# Tuning a minibinder against PhnH

The target is alpha-D-ribose 1-methylphosphonate 5-triphosphate synthase subunit PhnH, from Desulfovibrionaceae.

Target sequence: MTAGNERYPAHDNQRIFRAILLTMSQPGSVTALGNWPNPPENLHPAAAAVCLTLVDMDTPLWIGKNTPNDIQTYLRFHCGCPVVRKQDRGAFGLILDGNDLPDLSEFNMGDIEYPDRSATLIIQVKDIQVGSGVLLTGPGINGQVQIGIEGLDTSFWQFLQHNNRQFPLGVDVILATQTEIVSLPRTVQVGI

Starting minibinder: RRIKIKVVPIDDNEEDFERKYEEIIKLYGDIDEVYVSRFEDNILVTIILKSGSIIIYIFAYNR

Predicted structure:
Amino acid sequence: MTAGNERYPAHDNQRIFRAILLTMSQPGSVTALGNWPNPPENLHPAAAAVCLTLVDMDTPLWIGKNTPNDIQTYLRFHCGCPVVRKQDRGAFGLILDGNDLPDLSEFNMGDIEYPDRSATLIIQVKDIQVGSGVLLTGPGINGQVQIGIEGLDTSFWQFLQHNNRQFPLGVDVILATQTEIVSLPRTVQVGI
Amino acid sequence: RRIKIKVVPIDDNEEDFERKYEEIIKLYGDIDEVYVSRFEDNILVTIILKSGSIIIYIFAYNR
């Protein structure tokens, strides 16, 4: 598309990719993604930006059965991805409500033969607050950092501890507010 | 194209990087290109497979 309702400049894709890379390299750091893209209601612009950057025709996307049709259509059109209903078949998972998590242990944790097959999870949350909440340590974290997440079921943190114990297997997680992201790769250790 | 980003812990010594780099490279039988660079003081290894998939490893230091 050369014109229309959406922006497709290479600069935005590169900017979003570098932001994702930064949050993965510095887990617990929060980065604003700006005012792009303009997705349907209930899909956060930040989550959409991550999807548009990372998800394509070769990466099946898991979404919940009750996901609104306009969101499904948007993602199929702009990412070009297959949509799957079985968690273990998604290269990516998009969870629209952090207070309504599926069983996260059913996502693909990868294996030694195919180390690139573990899922990356994108979870929509209400707000991210630095300086209070759970304690994070691990590679890429200078000492320790605390983050608090509004709109995320507290069982998530127990899952993340289990996820770290599976290293080198596991999933990687990106939390997205409307405008900001933070990444919690499998190397992150959580102190509750 | 498929893009996967993975973080790997690394000790601050060259021998640890070289060992982990060699272990990672052996996991892939269809490598087209490998690039080693830096990103925010971390070592970045970009693996491009013949299928077109891209795997990016961030070697992040332990503390």

Every structure and binding effect here is a computer prediction, not a measurement.

## Mutant 1: V7I + R63H

The predicted verdict on V7I + R63H is reduced binding. In the binder's first strand, I7 meets the same target residues as valine did, M24, P185 and T187, so its extra carbon finds no new partner. At the binder's tail, histidine takes over arginine's contact with target N142. Binder K4 also loses its hydrogen bond to target T120, but neither replacement can be blamed alone.

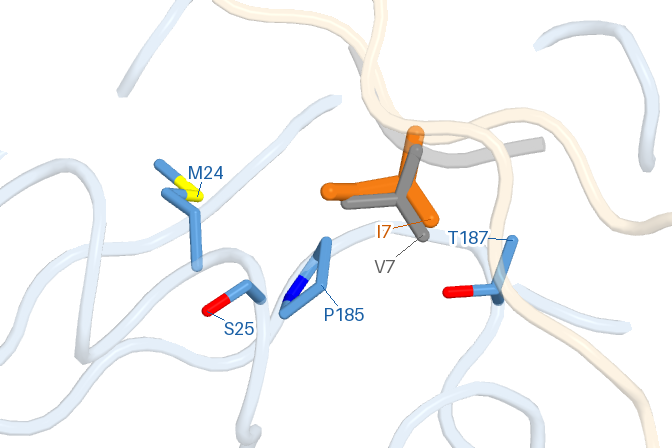
V7I near target M24, S25, P185 and T187, with the old side chain in gray, the new one in orange and target residues in blue. Each close-up shows one of several predicted models, with close polar atoms joined by dashes; the discussion ignores those that don't recur across predictions.

## Mutant 2: F39W

The F39W change seems to hurt predicted binding. This binder loop residue rests against L21, L22 and S25 on a target helix, and tryptophan keeps those neighbours. The larger ring may fit less comfortably, though the contacts themselves don't explain the loss.

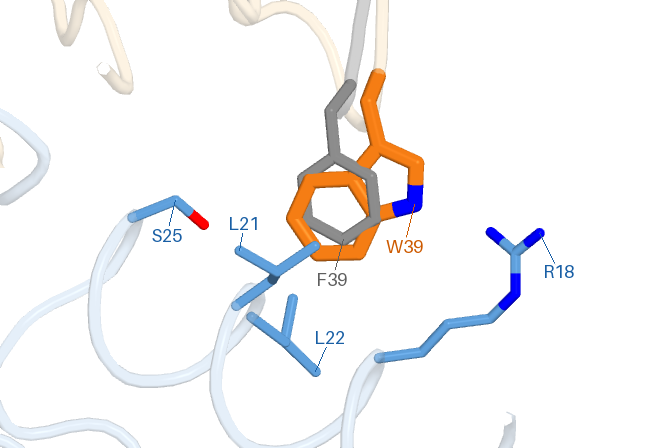
F39W beside target R18, L21, L22 and S25.

## Mutant 3: A60R

Here's my read on A60R: probably a large loss in predicted affinity. Alanine, in the binder's fourth strand, sits against target P139, whereas arginine cannot be placed with any confidence. A likely reason is that a spot suited to a methyl group cannot accommodate a long, charged side chain.

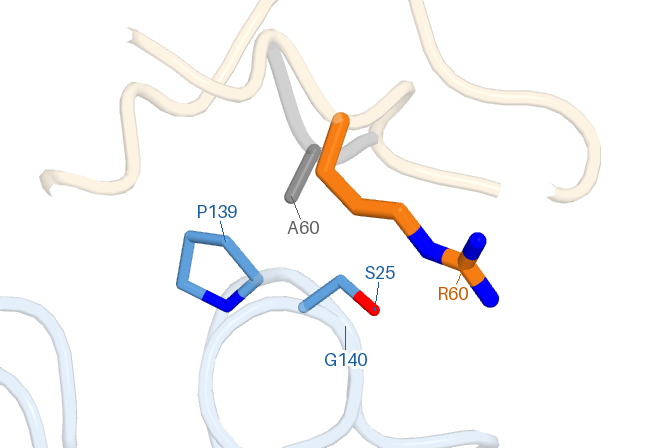
A60R with target S25, P139 and G140.

## Mutant 4: F39E + R63K

The F39E + R63K mutant is expected to bind on par with the best design so far, still the starting sequence. Glutamate gives up the binder ring's contacts with target L21, L22 and S25, and binder E40 leaves L22 too, while binder I56 picks up L21. Lysine at the tail stays against target N142. Losing the ring at no net cost suggests it is dispensable, unless the other changes compensate.

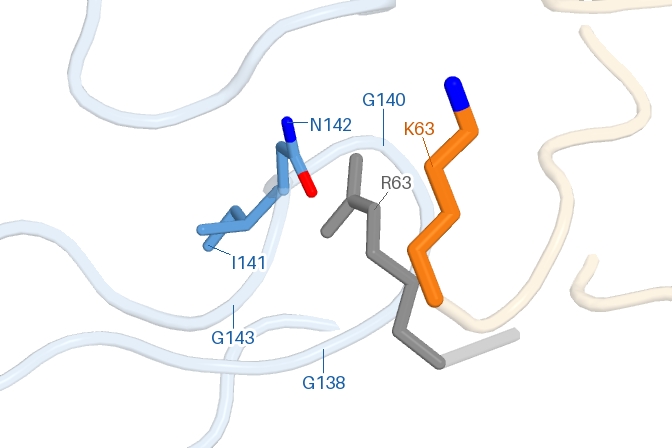
R63K near target G138, G140, I141, N142 and G143.

## Mutant 5: L27Y + F39Y + R63K

The computed effect of L27Y + F39Y + R63K on binding is negative. In the binder's helix, L27 only grazes target P115, while tyrosine lies against P115 and E113 and hydrogen-bonds to the E113 backbone. Binder Y39 keeps phenylalanine's partners, and K63 adds a backbone hydrogen bond with target G143. Against these gains, binder K4 loses its bond to target T120. Added contacts evidently don't guarantee a better design.

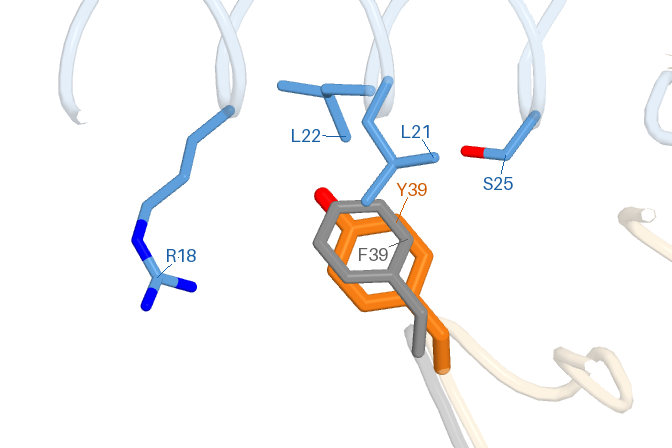
F39Y beside target R18, L21, L22 and S25.

## Mutant 6: R1G + Y35D

The predicted verdict on R1G + Y35D is improved binding. The binder's first residue already hydrogen-bonds to target D56 through its backbone, and as glycine it reaches D58 too. Glycine's flexibility may help the chain end settle against this acidic loop. Position 35, in the binder's second strand, has no stable target contact before or after, but could contribute indirectly. Both replacements are carried forward.

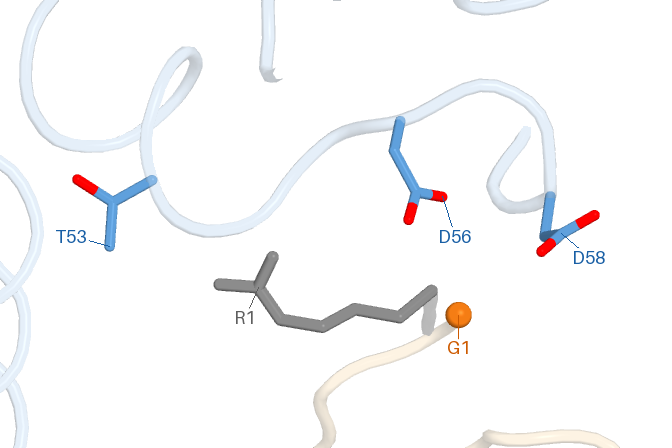
R1G with target T53, D56 and D58.

## Mutant 7: K4Y

The K4Y change seems to do next to nothing to modelled binding, and it is not kept. In the binder's first strand, K4 hydrogen-bonds to target S118 and T120 and forms a salt bridge with D172, but also sits near the positive R186. Tyrosine trades all this for contact with target D116. Perhaps the new packing and relief from repulsion balance the lost polar bonds.

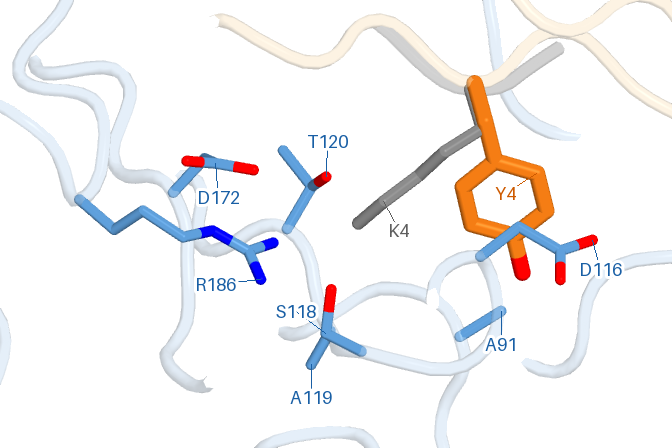
K4Y among target D116, S118, T120, D172 and R186.

## Mutant 8: I3L + F39H + R63M

My read on I3L + F39H + R63M is a large drop in predicted affinity. In the binder's first strand, leucine firms up a faint contact with target F17 and L54, and methionine at the tail settles against target G140 and N142. Meanwhile, binder H39 loses its hold on the target helix, and binder E40 leaves target L22. Similar losses are tolerated in mutant 4, so the contacts offer no clear cause.

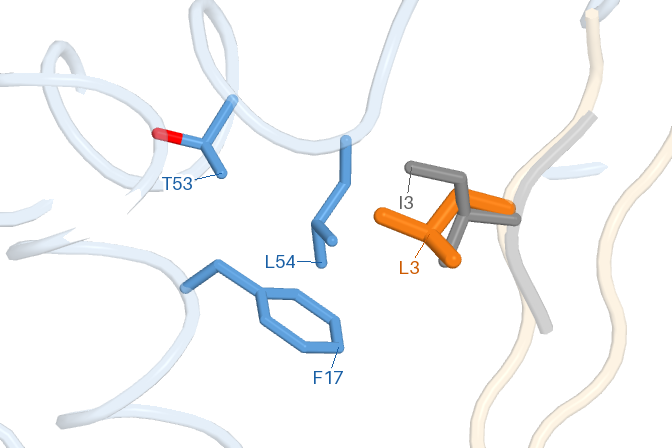
I3L next to target F17, T53 and L54.

## Mutant 9: L44Y + Y61M

The L44Y + Y61M mutant is expected to bind far more weakly than the best design so far. In the binder's third strand, L44 touches target L21, but tyrosine meets S25 instead, and binder F39 loses target L21 and L22. Binder position 61 keeps its backbone hydrogen bond with target G140. The bulkier Y44 may disturb a hydrophobic patch, or the binder may miss its ring at 61.

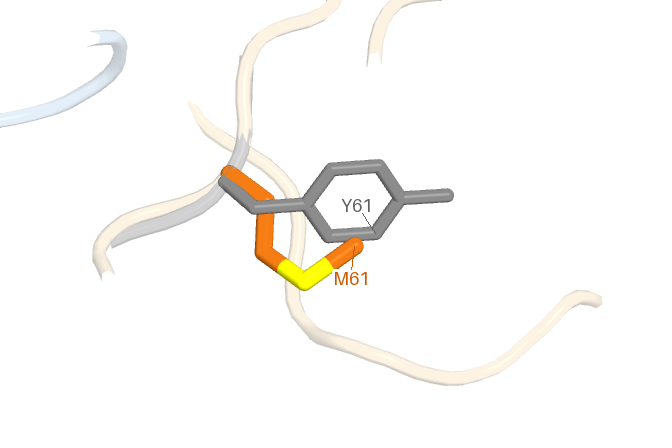
Y61M, with no target residue close enough to be drawn.

## Mutant 10: G1S + Y28F + N62Q

The modelled effect of G1S + Y28F + N62Q on binding is negative. All three sit in binder loops. Serine keeps the backbone bond to target D56 but, like the original arginine, misses D58, which fits the idea that glycine suits this spot. F28 only brushes target D116, much as tyrosine did, while Q62 makes fuller contact with target P139 than asparagine. The lost bond is a plausible cause, but it isn't isolated.

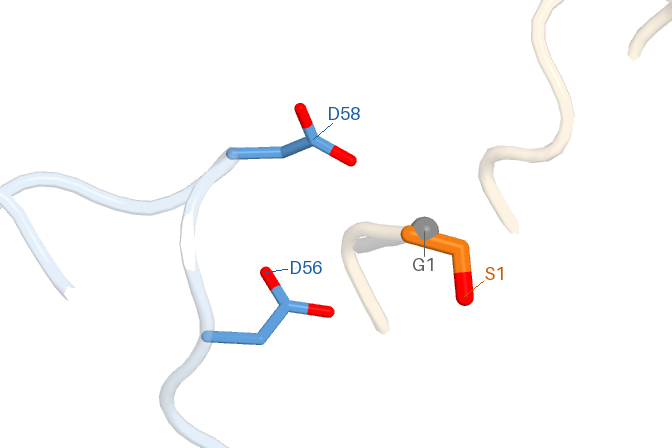
G1S with target D56 and D58.

## Mutant 11: K6I

The verdict on K6I is a predicted improvement in binding. Lysine, in the binder's first strand, hydrogen-bonds to the backbone of target P115 but brings its positive charge close to target R186. Isoleucine gives up that bond and rests against target D116. Binder Y28 also gains a hydrogen bond to D116, and binder N62 meets target G138. Swapping repulsion for nonpolar packing probably explains the gain, and I6 is carried forward.

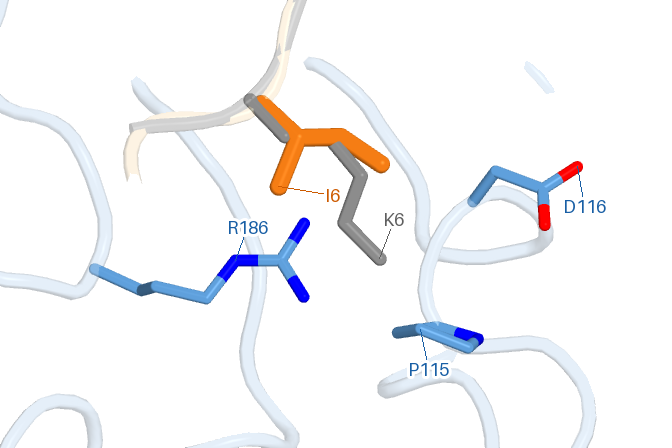
K6I near target P115, D116 and R186.

## Mutant 12: I6L + S37E + S53A

The I6L + S37E + S53A change seems to help predicted binding. Leucine lies against target D116 as isoleucine did. Positions 37 and 53, in the binder's second and fourth strands, make no lasting target contact in either form. Binder I56 gains target L21, while binder F39 leaves the target helix altogether, again suggesting that its ring is optional. The contacts don't reveal which replacement matters, and all three are kept.

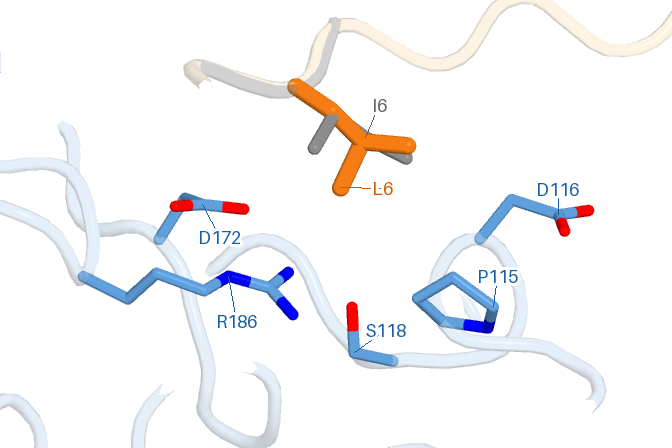
I6L among target P115, D116, S118, D172 and R186.

## Mutant 13: R2K + Y28W

Here's my read on R2K + Y28W: probably no real difference in computed affinity. In the binder's opening loop, lysine preserves arginine's contact with target T59 and its salt bridge with D116, but drops the hydrogen bond to the D116 backbone. Binder W28 still touches D116 without tyrosine's hydrogen bond, and binder I58 gains target L21. Those hydrogen bonds appear replaceable. Neither replacement is kept.

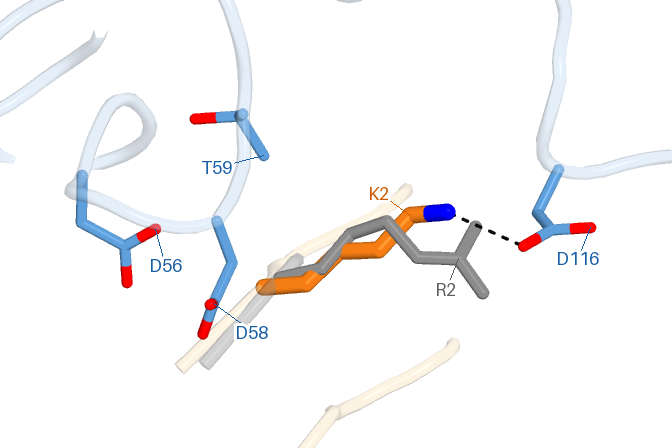
R2K with target D56, D58, T59 and D116.

## Mutant 14: R63A

The R63A mutant is expected to bind about as well as the best design so far. The binder's terminal arginine only skims target I141 and G143, and alanine just grazes I141. The long side chain apparently contributes little, but trimming it brings no gain, so R63 stays.

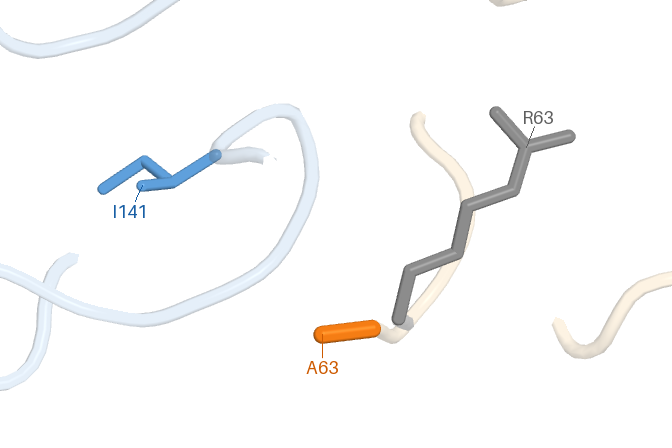
R63A beside target I141.

## Mutant 15: I55N

The predicted effect of I55N on binding is neutral. In the binder's fourth strand, isoleucine leans on target D116, which the polar asparagine hardly reaches. Binder R2 also loses its hydrogen bond to the D116 backbone. Neither contact looks essential, and the design keeps I55.

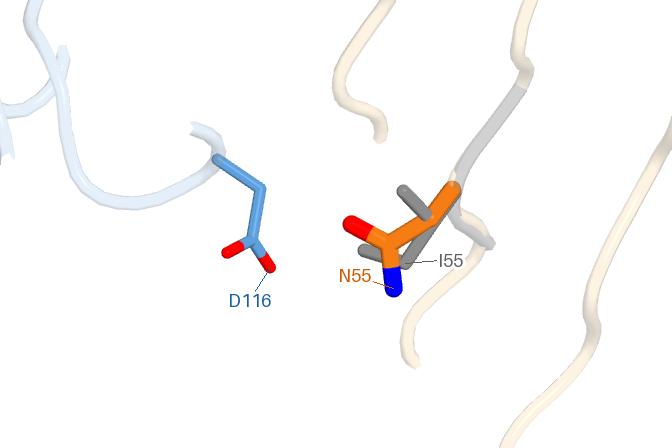
I55N beside target D116.

## Mutant 16: K4H + P9V + I55Y

The computed verdict on K4H + P9V + I55Y is greatly reduced binding. Binder H4 loses lysine's bonds to target S118, T120 and D172 and scarcely reaches D116. Further along that strand, V9 keeps proline's contact with target P139 but trades F167 for T187. Binder Y55 stays against target D116.

Elsewhere, binder R2 loses its salt bridge and hydrogen bond with D116, and binder V7 leaves target M24, although binder N42 and L44 pick up target S25 and L21, respectively. Since K4Y sheds the same lysine bonds harmlessly, the wider rearrangement may be what costs so much.

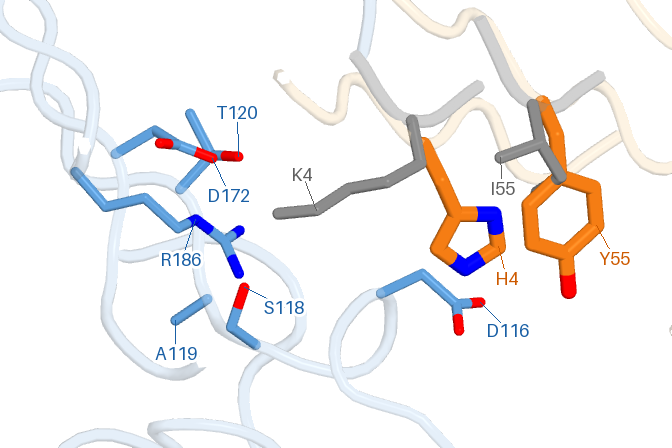
K4H + I55Y among target D116, S118, T120, D172 and R186.

## The best design

Mutant 12 is the overall best, carrying R1G + K6L + Y35D + S37E + S53A relative to the start. It is predicted to bind far better than the starting design, and its interface is modelled with confidence.

Final sequence: GRIKILVVPIDDNEEDFERKYEEIIKLYGDIDEVDVERFEDNILVTIILKSGAIIIYIFAYNR

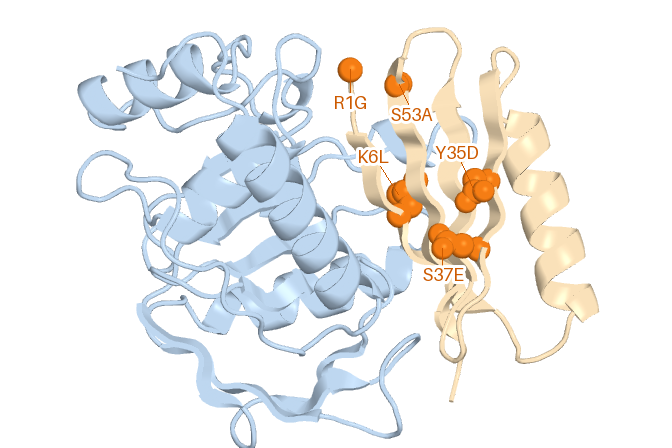
The final complex, with the target in pale blue, the binder in pale orange and side chains that differ from the start as orange spheres.

## What PhnH wants from a binder

The predictions favor a largely hydrophobic surface built from the binder's first and fourth strands. Binder I3, I5, V7, I56 and I58 cover target F17, L21, M24 and their neighbours. Binder P9 and A60 meet target P139, and the backbone of binder Y61 pairs with target G140.

Around target D116, the clearest preference is for an uncharged, aliphatic side chain at binder position 6, close to target R186. Binder R2 and K4 supply salt bridges to target D116 and D172, although lysine at 2 and tyrosine at 4 are tolerated. Glycine at position 1 seems to suit target D56 and D58, but it is never tested alone, and neither are binder D35, E37 and A53. Binder positions 55 and 63 can lose contact at little cost.

The predictions argue against lysine at binder position 6, tryptophan at 39 and especially arginine at 60, where a small side chain looks safest. They also counsel caution with combined replacements at 4, 9 and 55, at 44 and 61, or at 3, 39 and 63, where the mutants tried fare far worse despite making new contacts.